Mutating a minibinder against a HepT-like domain protein

The chemical problem at this site was to cover a patch of nonpolar side chains, spread across helices and an adjoining loop, while accommodating the lysine, arginine and glutamate residues along its border. The target was a HepT-like domain-containing protein from Syntrophorhabdus sp. PtaB.Bin047, possibly a single domain of it, and the binder was a helical protein of 64 residues. Every structure and binding effect described here was inferred by computation, not observed in an experiment.

Target sequence: MLAPSLDVQIELDRIQKECEKLRRSHELFLAETNTETKEAYGSMMALVLHGVYAGIERVLRDIVRYFDGQLPVGSDWHAKLLVRACNPNPGVREAVISERTAAELGNLRSFSRLVESIYQSSLDFNRVSSMSERALNVVPAVINEIEGFTQSKHGPDL

Starting binder: MITFEEIEEKLKSIKTDEEKLKYLSENIDKLPQRKRVGVIPIALKYMEPASVKKVIDLVLEKLQ

Co-folded model of the target and the binder:
Amino acid sequence: MLAPSLDVQIELDRIQKECEKLRRSHELFLAETNTETKEAYGSMMALVLHGVYAGIERVLRDIVRYFDGQLPVGSDWHAKLLVRACNPNPGVREAVISERTAAELGNLRSFSRLVESIYQSSLDFNRVSSMSERALNVVPAVINEIEGFTQSKHGPDL
Amino acid sequence: MITFEEIEEKLKSIKTDEEKLKYLSENIDKLPQRKRVGVIPIALKYMEPASVKKVIDLVLEKLQ
């Protein structure tokens, strides 16, 4: 069975770069005292956070499509993707991510959908900041778990 | 020196996100450094989110 390990690593590298942009955006937001400038950093941080989650979801989607042959369907397919990714598919693959990582990604997904409405005046940048902090904490685990999946017993290596 | 109002008027008149990004890359240095992030909310009004990501990259590059 061939795994797309090179393409996945390219996407993980992109996610790591986005995560570093998130860290920088978060630091700039926290340090800023001018109200208008802080809100501009808040908007930037929200968009970068959305990009981090979207990148992770894309990698998980590509892995699941490759091994399982199709993606979840229906209006809740994003949530079903996370459930499928943290469970083995017997005879096909092991779980891609742990249940703990999937739970944190579920929280990011729910919040990331709110950020898609960034034009709404109710976006709370303190909540964006708190969620960014949680994302910064979970992303290394996500990357390590996906790398472990692609490099170990599911790769074309055996 | 350039103002946010001048930037907004220019972005409104430019047709494509590619040309908007080129305009921003050529003119962002005319803003004081701490004000440059202020182009992000303006860009959100007139550019697709994928293009605004490139504006974010520009802003972060210039915030040495």
């Amino acid at each position: 069975m061939l795994a797309p390990s090179l393409d996945v690593q390219i996407e993980l590298d992109r996610i790591q770069k986005e995560c570093e942009k998130l860290r920088r955006s978060h630091e700039l937001f926290l340090a800023e005292t001018n109200t208008e400038t802080k809100e501009a950093y808040g908007s930037m941080m929200a968009l970068v956070l959305h990009g981090v989650y979207a990148g992770i979801e894309r990698v998980l989607r590509d892995i699941v499509r490759y091994f399982d042959g199709q993606l979840p369907v229906g209006s809740d397919w994003h949530a079903k993707l996370l459930v499928r990714a943290c469970n083995p598919n017997p005879g096909v693959r092991e779980a891609v991510i742990s249940e703990r990582t999937a739970a944190e990604l579920g929280n990011l997904r729910s919040f990331s959908r709110l950020v898609e409405s960034i034009y709404q005046s109710s976006l709370d940048f303190n909540r964006v900041s708190s969620m960014s902090e949680r994302a910064l904490n979970v992303v290394p685990a996500v990357i390590n778990e996906i790398e472990g999946f692609t490099q170990s017993k599911h790769g074309p290596d055996l | 020196m350039i103002t946010f109002e001048e930037i907004e008027e220019k972005l409104k008149s430019i047709k494509t996100d590619e040309e908007k990004l080129k305009y921003l890359s050529e003119n962002i240095d005319k803003l004081p450094q701490r004000k440059r992030v202020g182009v992000i909310p303006i860009a959100l009004k007139y550019m697709e989110p994928a293009s605004v990501k490139k504006v974010i990259d520009l802003v972060l590059e210039k915030l040495q």

The starting binder met the target with its third and fourth helices. From helix 3, Val37 and Pro41 rested near the target's Ala40, and Leu44 reached the target's Leu47 and Ile118. From helix 4, Val52, Ile56 and Leu60 lay along a strip that included the target's Met44 and Leu47. Binder Arg34 formed a salt bridge with target Glu32, and binder Asp57 with target Lys21. Each mutant was made from the best design so far, the incumbent, and compared with it. The starting binder was the first incumbent.

Mutant 1. Given L63F, the binder was predicted to bind the target worse. Leu63, near the end of helix 4, had grazed the target's Arg24, Leu28 and Tyr41, whereas phenylalanine brushed only Arg24. The larger, stiffer ring apparently could not settle among these residues as leucine had, so its extra nonpolar surface went unused. The starting binder remained the incumbent.

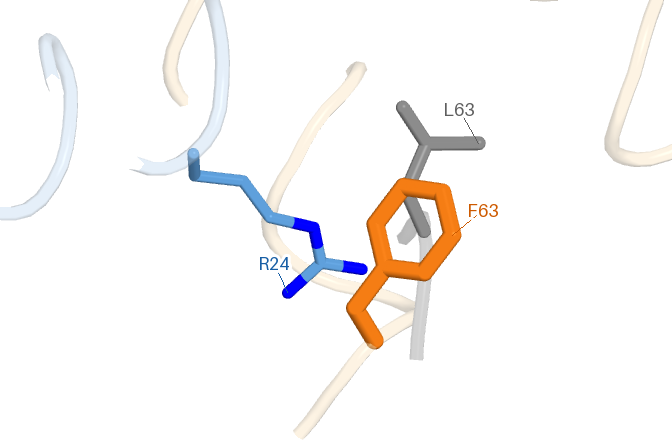
L63F near target Arg24, with the old binder laid onto the new pose; in the close-ups the old side chain is gray, the new one orange and the target's residues blue. Here and below, any dashes link polar atoms that lie close in one sampled model; some don't hold up in repeat predictions, and the text doesn't count them.

Mutant 2. The computed outcome of D57L for engagement of the target was a large loss. Asp57 on helix 4 had paired its carboxylate with the target's Lys21, and with leucine there the binder had no reliable placement on the target. Leucine offers nothing to a lysine's positive charge, so losing the salt bridge was a plausible cause, although an uncertain pose could not confirm it. Asp57 was retained.

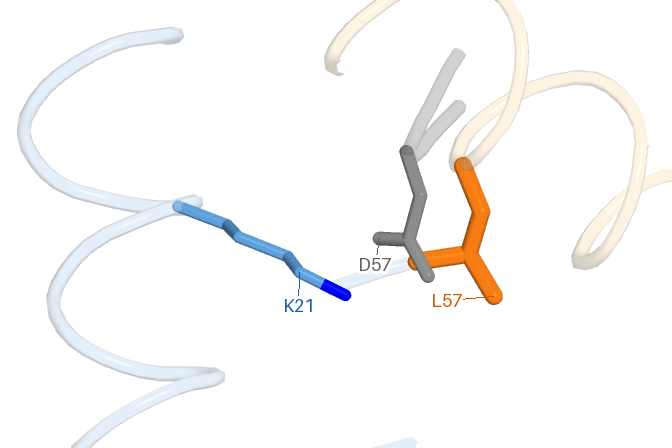
D57L shown with the target's Lys21.

Mutant 3. I called R34K neutral for predicted binding. Arg34 on helix 3 had formed a salt bridge with the target's Glu32, while the shorter lysine lost that pairing and only skimmed target Thr37. Elsewhere, binder Pro49 came against target Tyr119 and binder Leu63 against target Leu28. Either the bridge was worth little or these new contacts offset its loss. The incumbent stood.

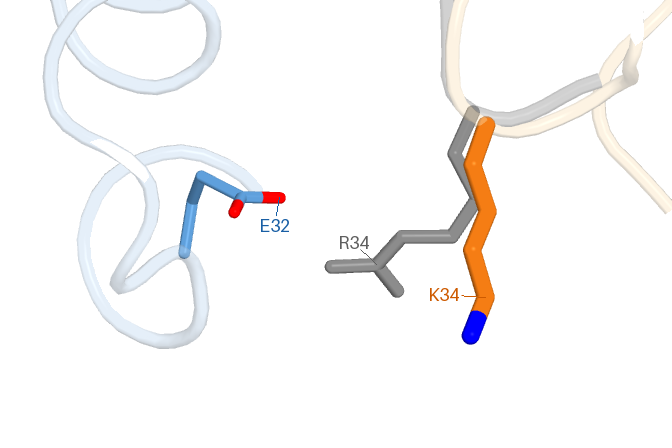
R34K shown with the target's Glu32.

Mutant 4. The L44I variant was expected to bind about as well as the incumbent. Leu44 on the binder's helix 3 had touched the target's Leu47 and Ile118, and isoleucine kept those partners while adding Tyr119. The two side chains share their size and nonpolar character, and this spot seemed indifferent to where the branch fell. The mutation was not carried forward.

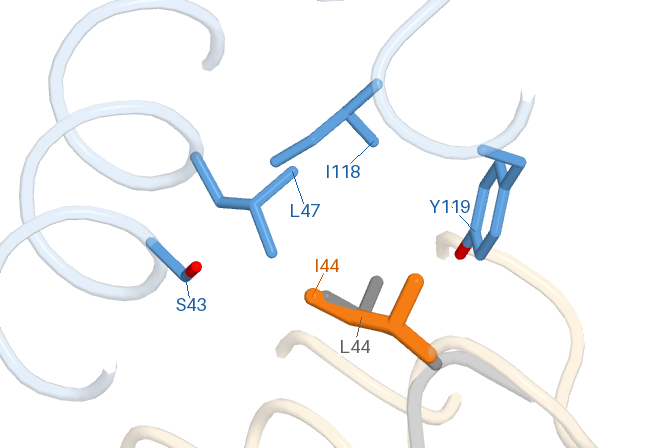
L44I among the target's Ser43, Leu47, Ile118 and Tyr119.

Mutant 5. Owing to V37N, the modelled complex weakened greatly. Val37 on helix 3 had nestled against the target's Ala40, Tyr41 and Met44, and the asparagine mutant gave no trustworthy binding geometry. An amide needs hydrogen-bond partners to repay the water it sheds on burial, and this largely nonpolar spot probably offered none. Val37 stayed.

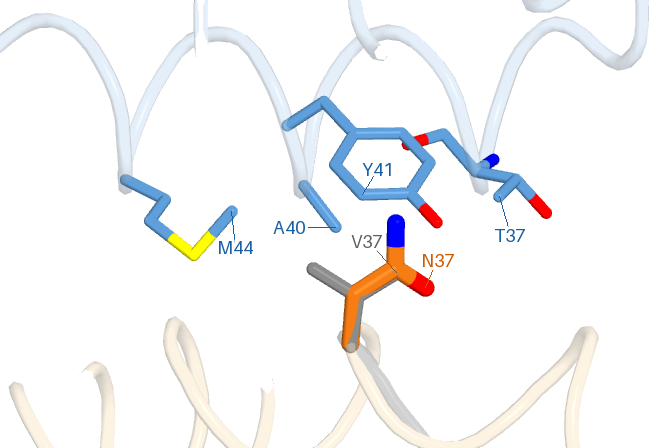
V37N, with the variant laid onto the earlier design's pose, beside the target's Thr37, Ala40, Tyr41 and Met44.

Mutant 6. The bottom line on L63D was poorer predicted binding. The light touches that Leu63 made with the target's Arg24, Leu28 and Tyr41 disappeared, and aspartate found no lasting partner, not even the oppositely charged Arg24. Together with the phenylalanine result, this suggested that a flexible aliphatic side chain suited the end of helix 4 better than a ring or a short acid. The incumbent was unchanged.

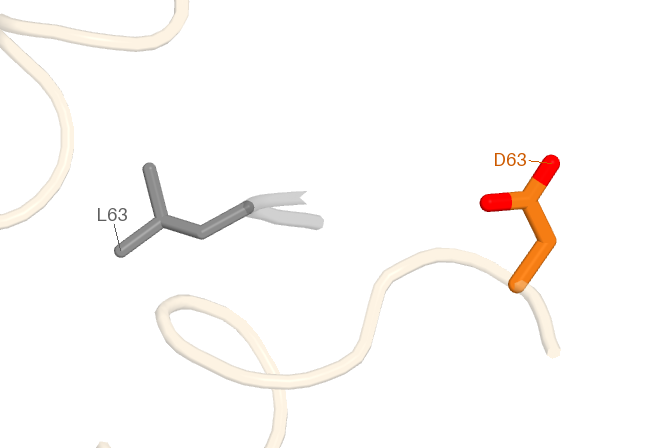
L63D, with the old binder laid onto the new pose and no target residue close enough to be drawn.

Mutant 7. With I56V, the binder was predicted to bind the target better. Ile56, in the middle of helix 4, had pressed against the target's Met44, Leu47 and Val48. Valine, one carbon smaller, kept Met44 and Leu47 and gave up Val48. Losing a contact did not itself explain a gain, but isoleucine may have been a little too bulky for the helix to seat comfortably. This mutant became the incumbent.

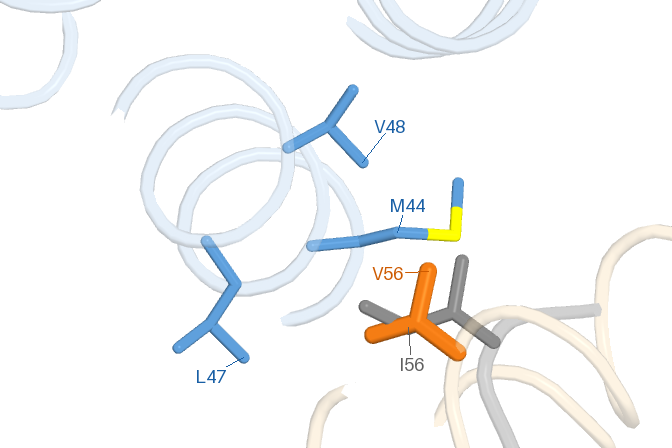
I56V beside the target's Met44, Leu47 and Val48.

Mutant 8. The outcome of V37Y for engagement of the target was a severe predicted loss. In the incumbent, binder Val37 sat against the target's Ala40 and Tyr41, but with tyrosine no dependable complex emerged. A phenol ring needs far more room than valine and could have held the helices apart. With the asparagine result, this pointed to limits on both size and polarity. The mutation was dropped.

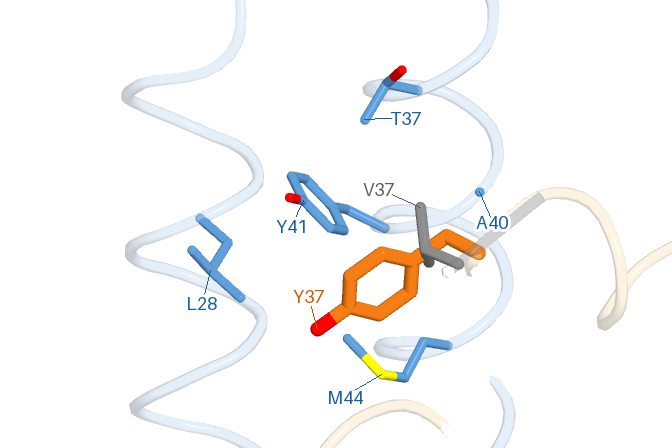
V37Y among the target's Leu28, Thr37, Ala40, Tyr41 and Met44.

Mutant 9. I rated L44M neutral for modelled binding. Binder Leu44 now lay against the target's Leu47, Ile118 and Tyr119, and methionine held on to Ile118 and Tyr119 while letting go of Leu47. As with isoleucine, a nonpolar chain of similar volume seemed to serve equally well despite shifting its contacts. The incumbent kept its leucine.

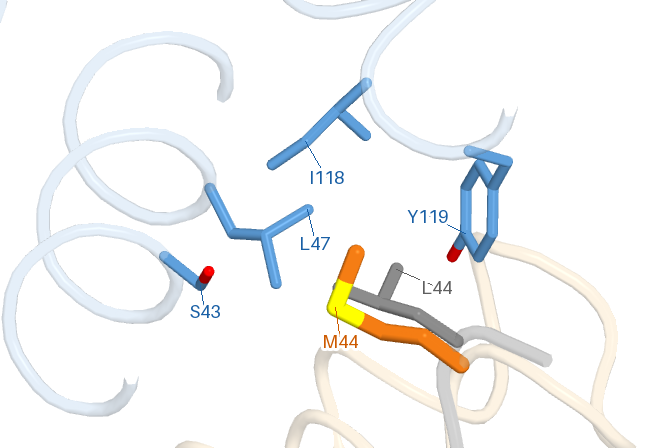
L44M among the target's Ser43, Leu47, Ile118 and Tyr119.

Mutant 10. The L60Y variant was predicted to bind more avidly than the incumbent. Leu60 on helix 4 had contacted the target's Lys21 and Met44, and tyrosine extended this to Arg24. An aromatic ring can lie along the hydrocarbon stems of lysine and arginine and interact favorably with their charges, which probably suited this border of the nonpolar patch. The gain came even though binder Asp57 moved near the like-charged target Glu18 and binder Leu44 slipped off target Leu47. The new incumbent carried I56V and L60Y.

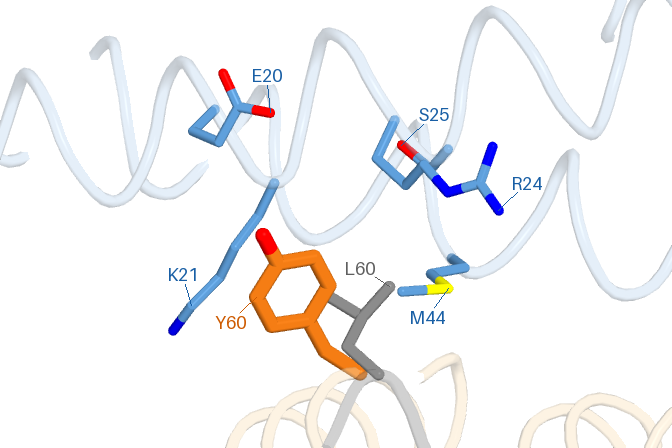
L60Y among the target's Glu20, Lys21, Arg24, Ser25 and Met44.

Mutant 11. Owing to Y60E, the computed complex weakened sharply. Glutamate still touched the target's Lys21 and Met44, but it lost the ring's contact with Arg24 and formed no salt bridge with either basic residue. Placing a carboxylate against methionine, with target Glu20 nearby, was probably costly. Position 60 appeared to need a broad, uncharged surface more than a complementary charge, and Tyr60 was kept.

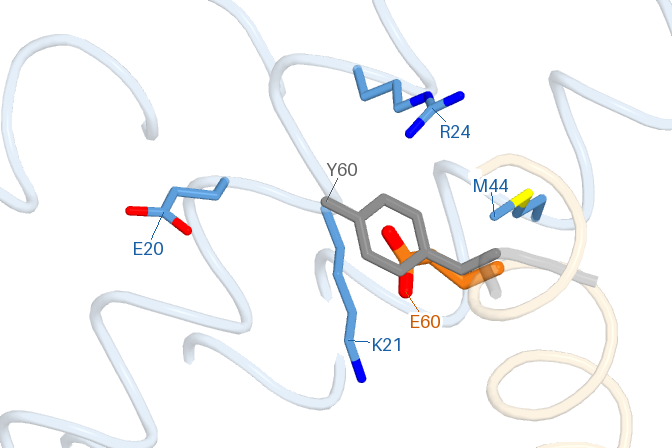
Y60E beside the target's Glu20, Lys21, Arg24 and Met44.

Mutant 12. For L44F, the bottom line was weaker computed binding. Binder Leu44 had rested on the target's Ile118 and Tyr119, whereas phenylalanine left Ile118 and met Leu47, Tyr119 and Gln120. Binder Val52 gained contact with target Leu47, but binder Lys53 came close to the similarly charged target Lys21. Since isoleucine and methionine had been tolerated, the ring was likely too bulky and nudged the binder into a less favorable position. Leu44 remained.

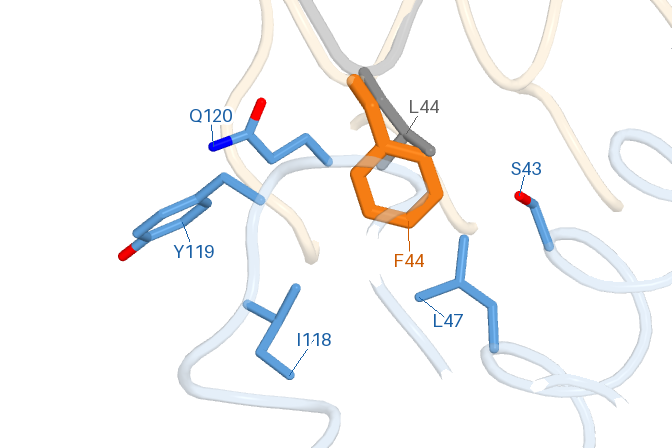
L44F among the target's Ser43, Leu47, Ile118, Tyr119 and Gln120.

Mutant 13. Given P49M, the binder was expected to bind the target better. Pro49, at the start of helix 4, had touched only the target's Tyr119. Methionine reached across the target's Leu47, His50, Val115, Glu116 and Tyr119, and its backbone hydrogen-bonded to Tyr119. Binder Leu44 and Val52 also closed onto target Leu47, and binder Lys53 onto target His50. The long, flexible side chain evidently filled space that proline could not reach, and removing the proline ring freed a backbone NH, though these effects could not be separated. P49M joined I56V and L60Y in the incumbent.

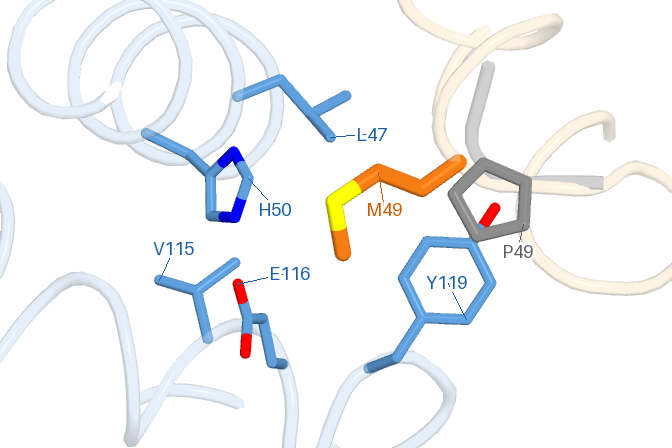
P49M among the target's Leu47, His50, Val115, Glu116 and Tyr119.

Mutant 14. The modelled outcome of V37M for engagement of the target was a large loss. Binder Val37 had fitted against the target's Ala40 and Tyr41, while the methionine mutant could not be placed with any certainty. Methionine is nonpolar, so that property alone was insufficient. Its length probably exceeded the available room, as tyrosine's bulk seemed to have done. The incumbent was retained.

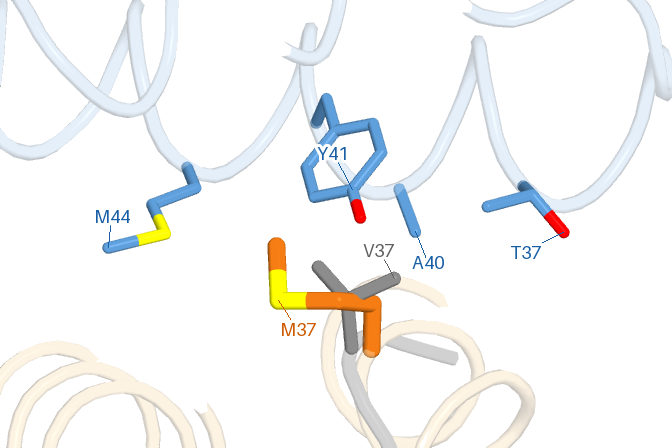
V37M beside the target's Thr37, Ala40, Tyr41 and Met44.

Mutant 15. I called V37T a heavy loser for predicted binding. Threonine kept valine's contacts with the target's Ala40 and Tyr41, but the backbone hydrogen bond from binder Met47 to target Tyr119 was lost. Threonine has nearly valine's shape, with a hydroxyl replacing a methyl group, so the local contacts did not explain so large a drop. Burying that hydroxyl was the likely penalty, consistent with a site that needed something both compact and nonpolar. Val37 stayed in place.

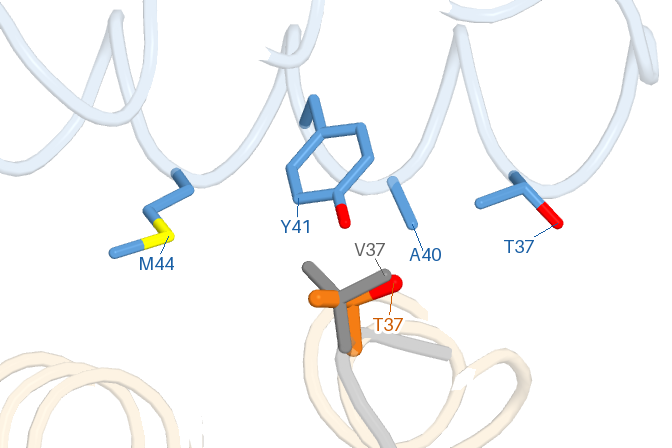
V37T beside the target's Thr37, Ala40, Tyr41 and Met44.

Mutant 16. The V52Y variant was predicted to bind less avidly than the incumbent. At this helix 4 position, tyrosine touched the target's Leu47 just as valine had, but its neighbors suffered. Binder Met49 lost the target's Leu47 and Val115, binder Met47 lost its backbone hydrogen bond to target Tyr119, and binder Lys53 approached target Lys21. Binder Leu63 gained the target's Tyr41 and Met44, which suggested that the ring tipped helix 4 toward its far end and away from the target's loop. The mutation was not kept.

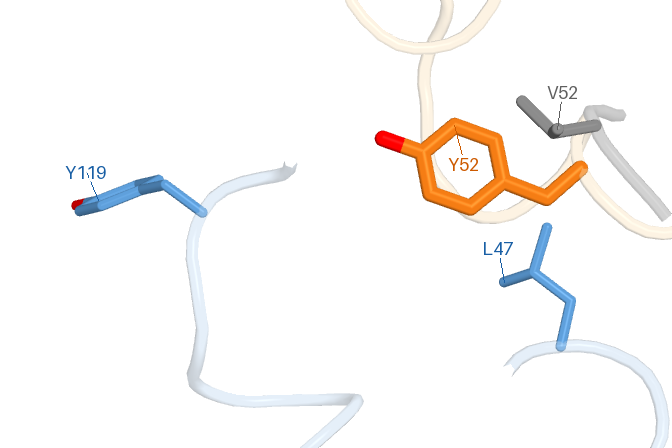
V52Y beside the target's Leu47 and Tyr119.

Mutant 17. Owing to K45M, the predicted complex weakened. Lys45 on helix 3 had made only glancing contact with the target's Gln120, and methionine made no persistent contact at all. So small a change in contacts did not account for the result, although a charged side chain may simply have suited this exposed edge better. The incumbent kept Lys45.

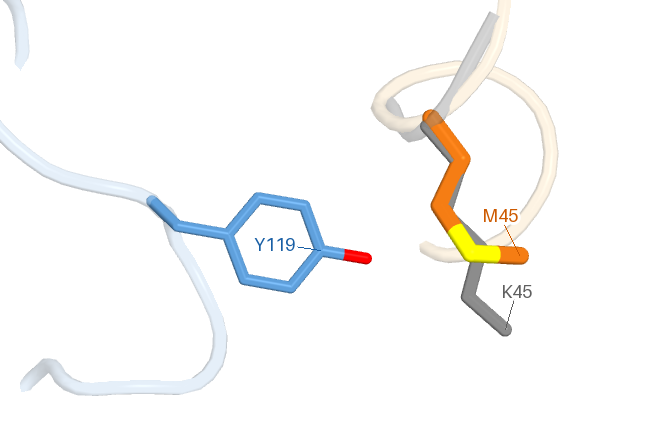
K45M near the target's Tyr119.

The best design overall was mutant 13, carrying P49M, I56V and L60Y. It was predicted to bind far better than the starting binder, and its interface was modelled with confidence.

Final binder: MITFEEIEEKLKSIKTDEEKLKYLSENIDKLPQRKRVGVIPIALKYMEMASVKKVVDLVYEKLQ

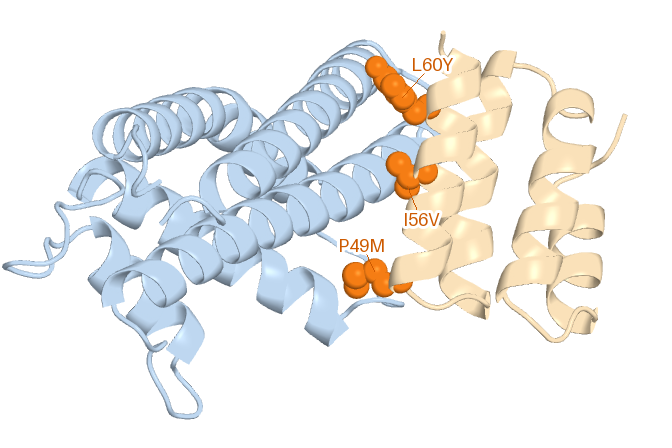
The whole final complex, with the target pale blue, the binder pale orange and the side chains that differ from the start as orange spheres.

The predictions favored a binder that covered the target's Ala40, Tyr41, Met44 and Leu47 with modestly sized nonpolar side chains. Binder position 37 was the most demanding, with valine far ahead of every larger or more polar replacement tried. Valine was also preferred to tyrosine at 52 and to isoleucine at 56, while position 44 accepted leucine, isoleucine or methionine. Binder Ile40 and Pro41 contributed to this core but were never varied.

Longer or broader side chains were favored at the two ends of the patch. Binder Met49 reached toward the target's His50, Val115 and Tyr119, supported by backbone hydrogen bonds from binder residues 47 to 49 to Tyr119 and a hydrogen bond from binder Lys53 to His50. At the other end, binder Tyr60 lay against the target's Lys21, Arg24 and Met44, with binder Asp57 paired to Lys21 and binder Leu63 on target Leu28. The predictions argued against aromatic rings at binder positions 37, 44, 52 and 63, against acids at 60 and 63, and against trading the charges of Asp57 or Lys45 for nonpolar side chains.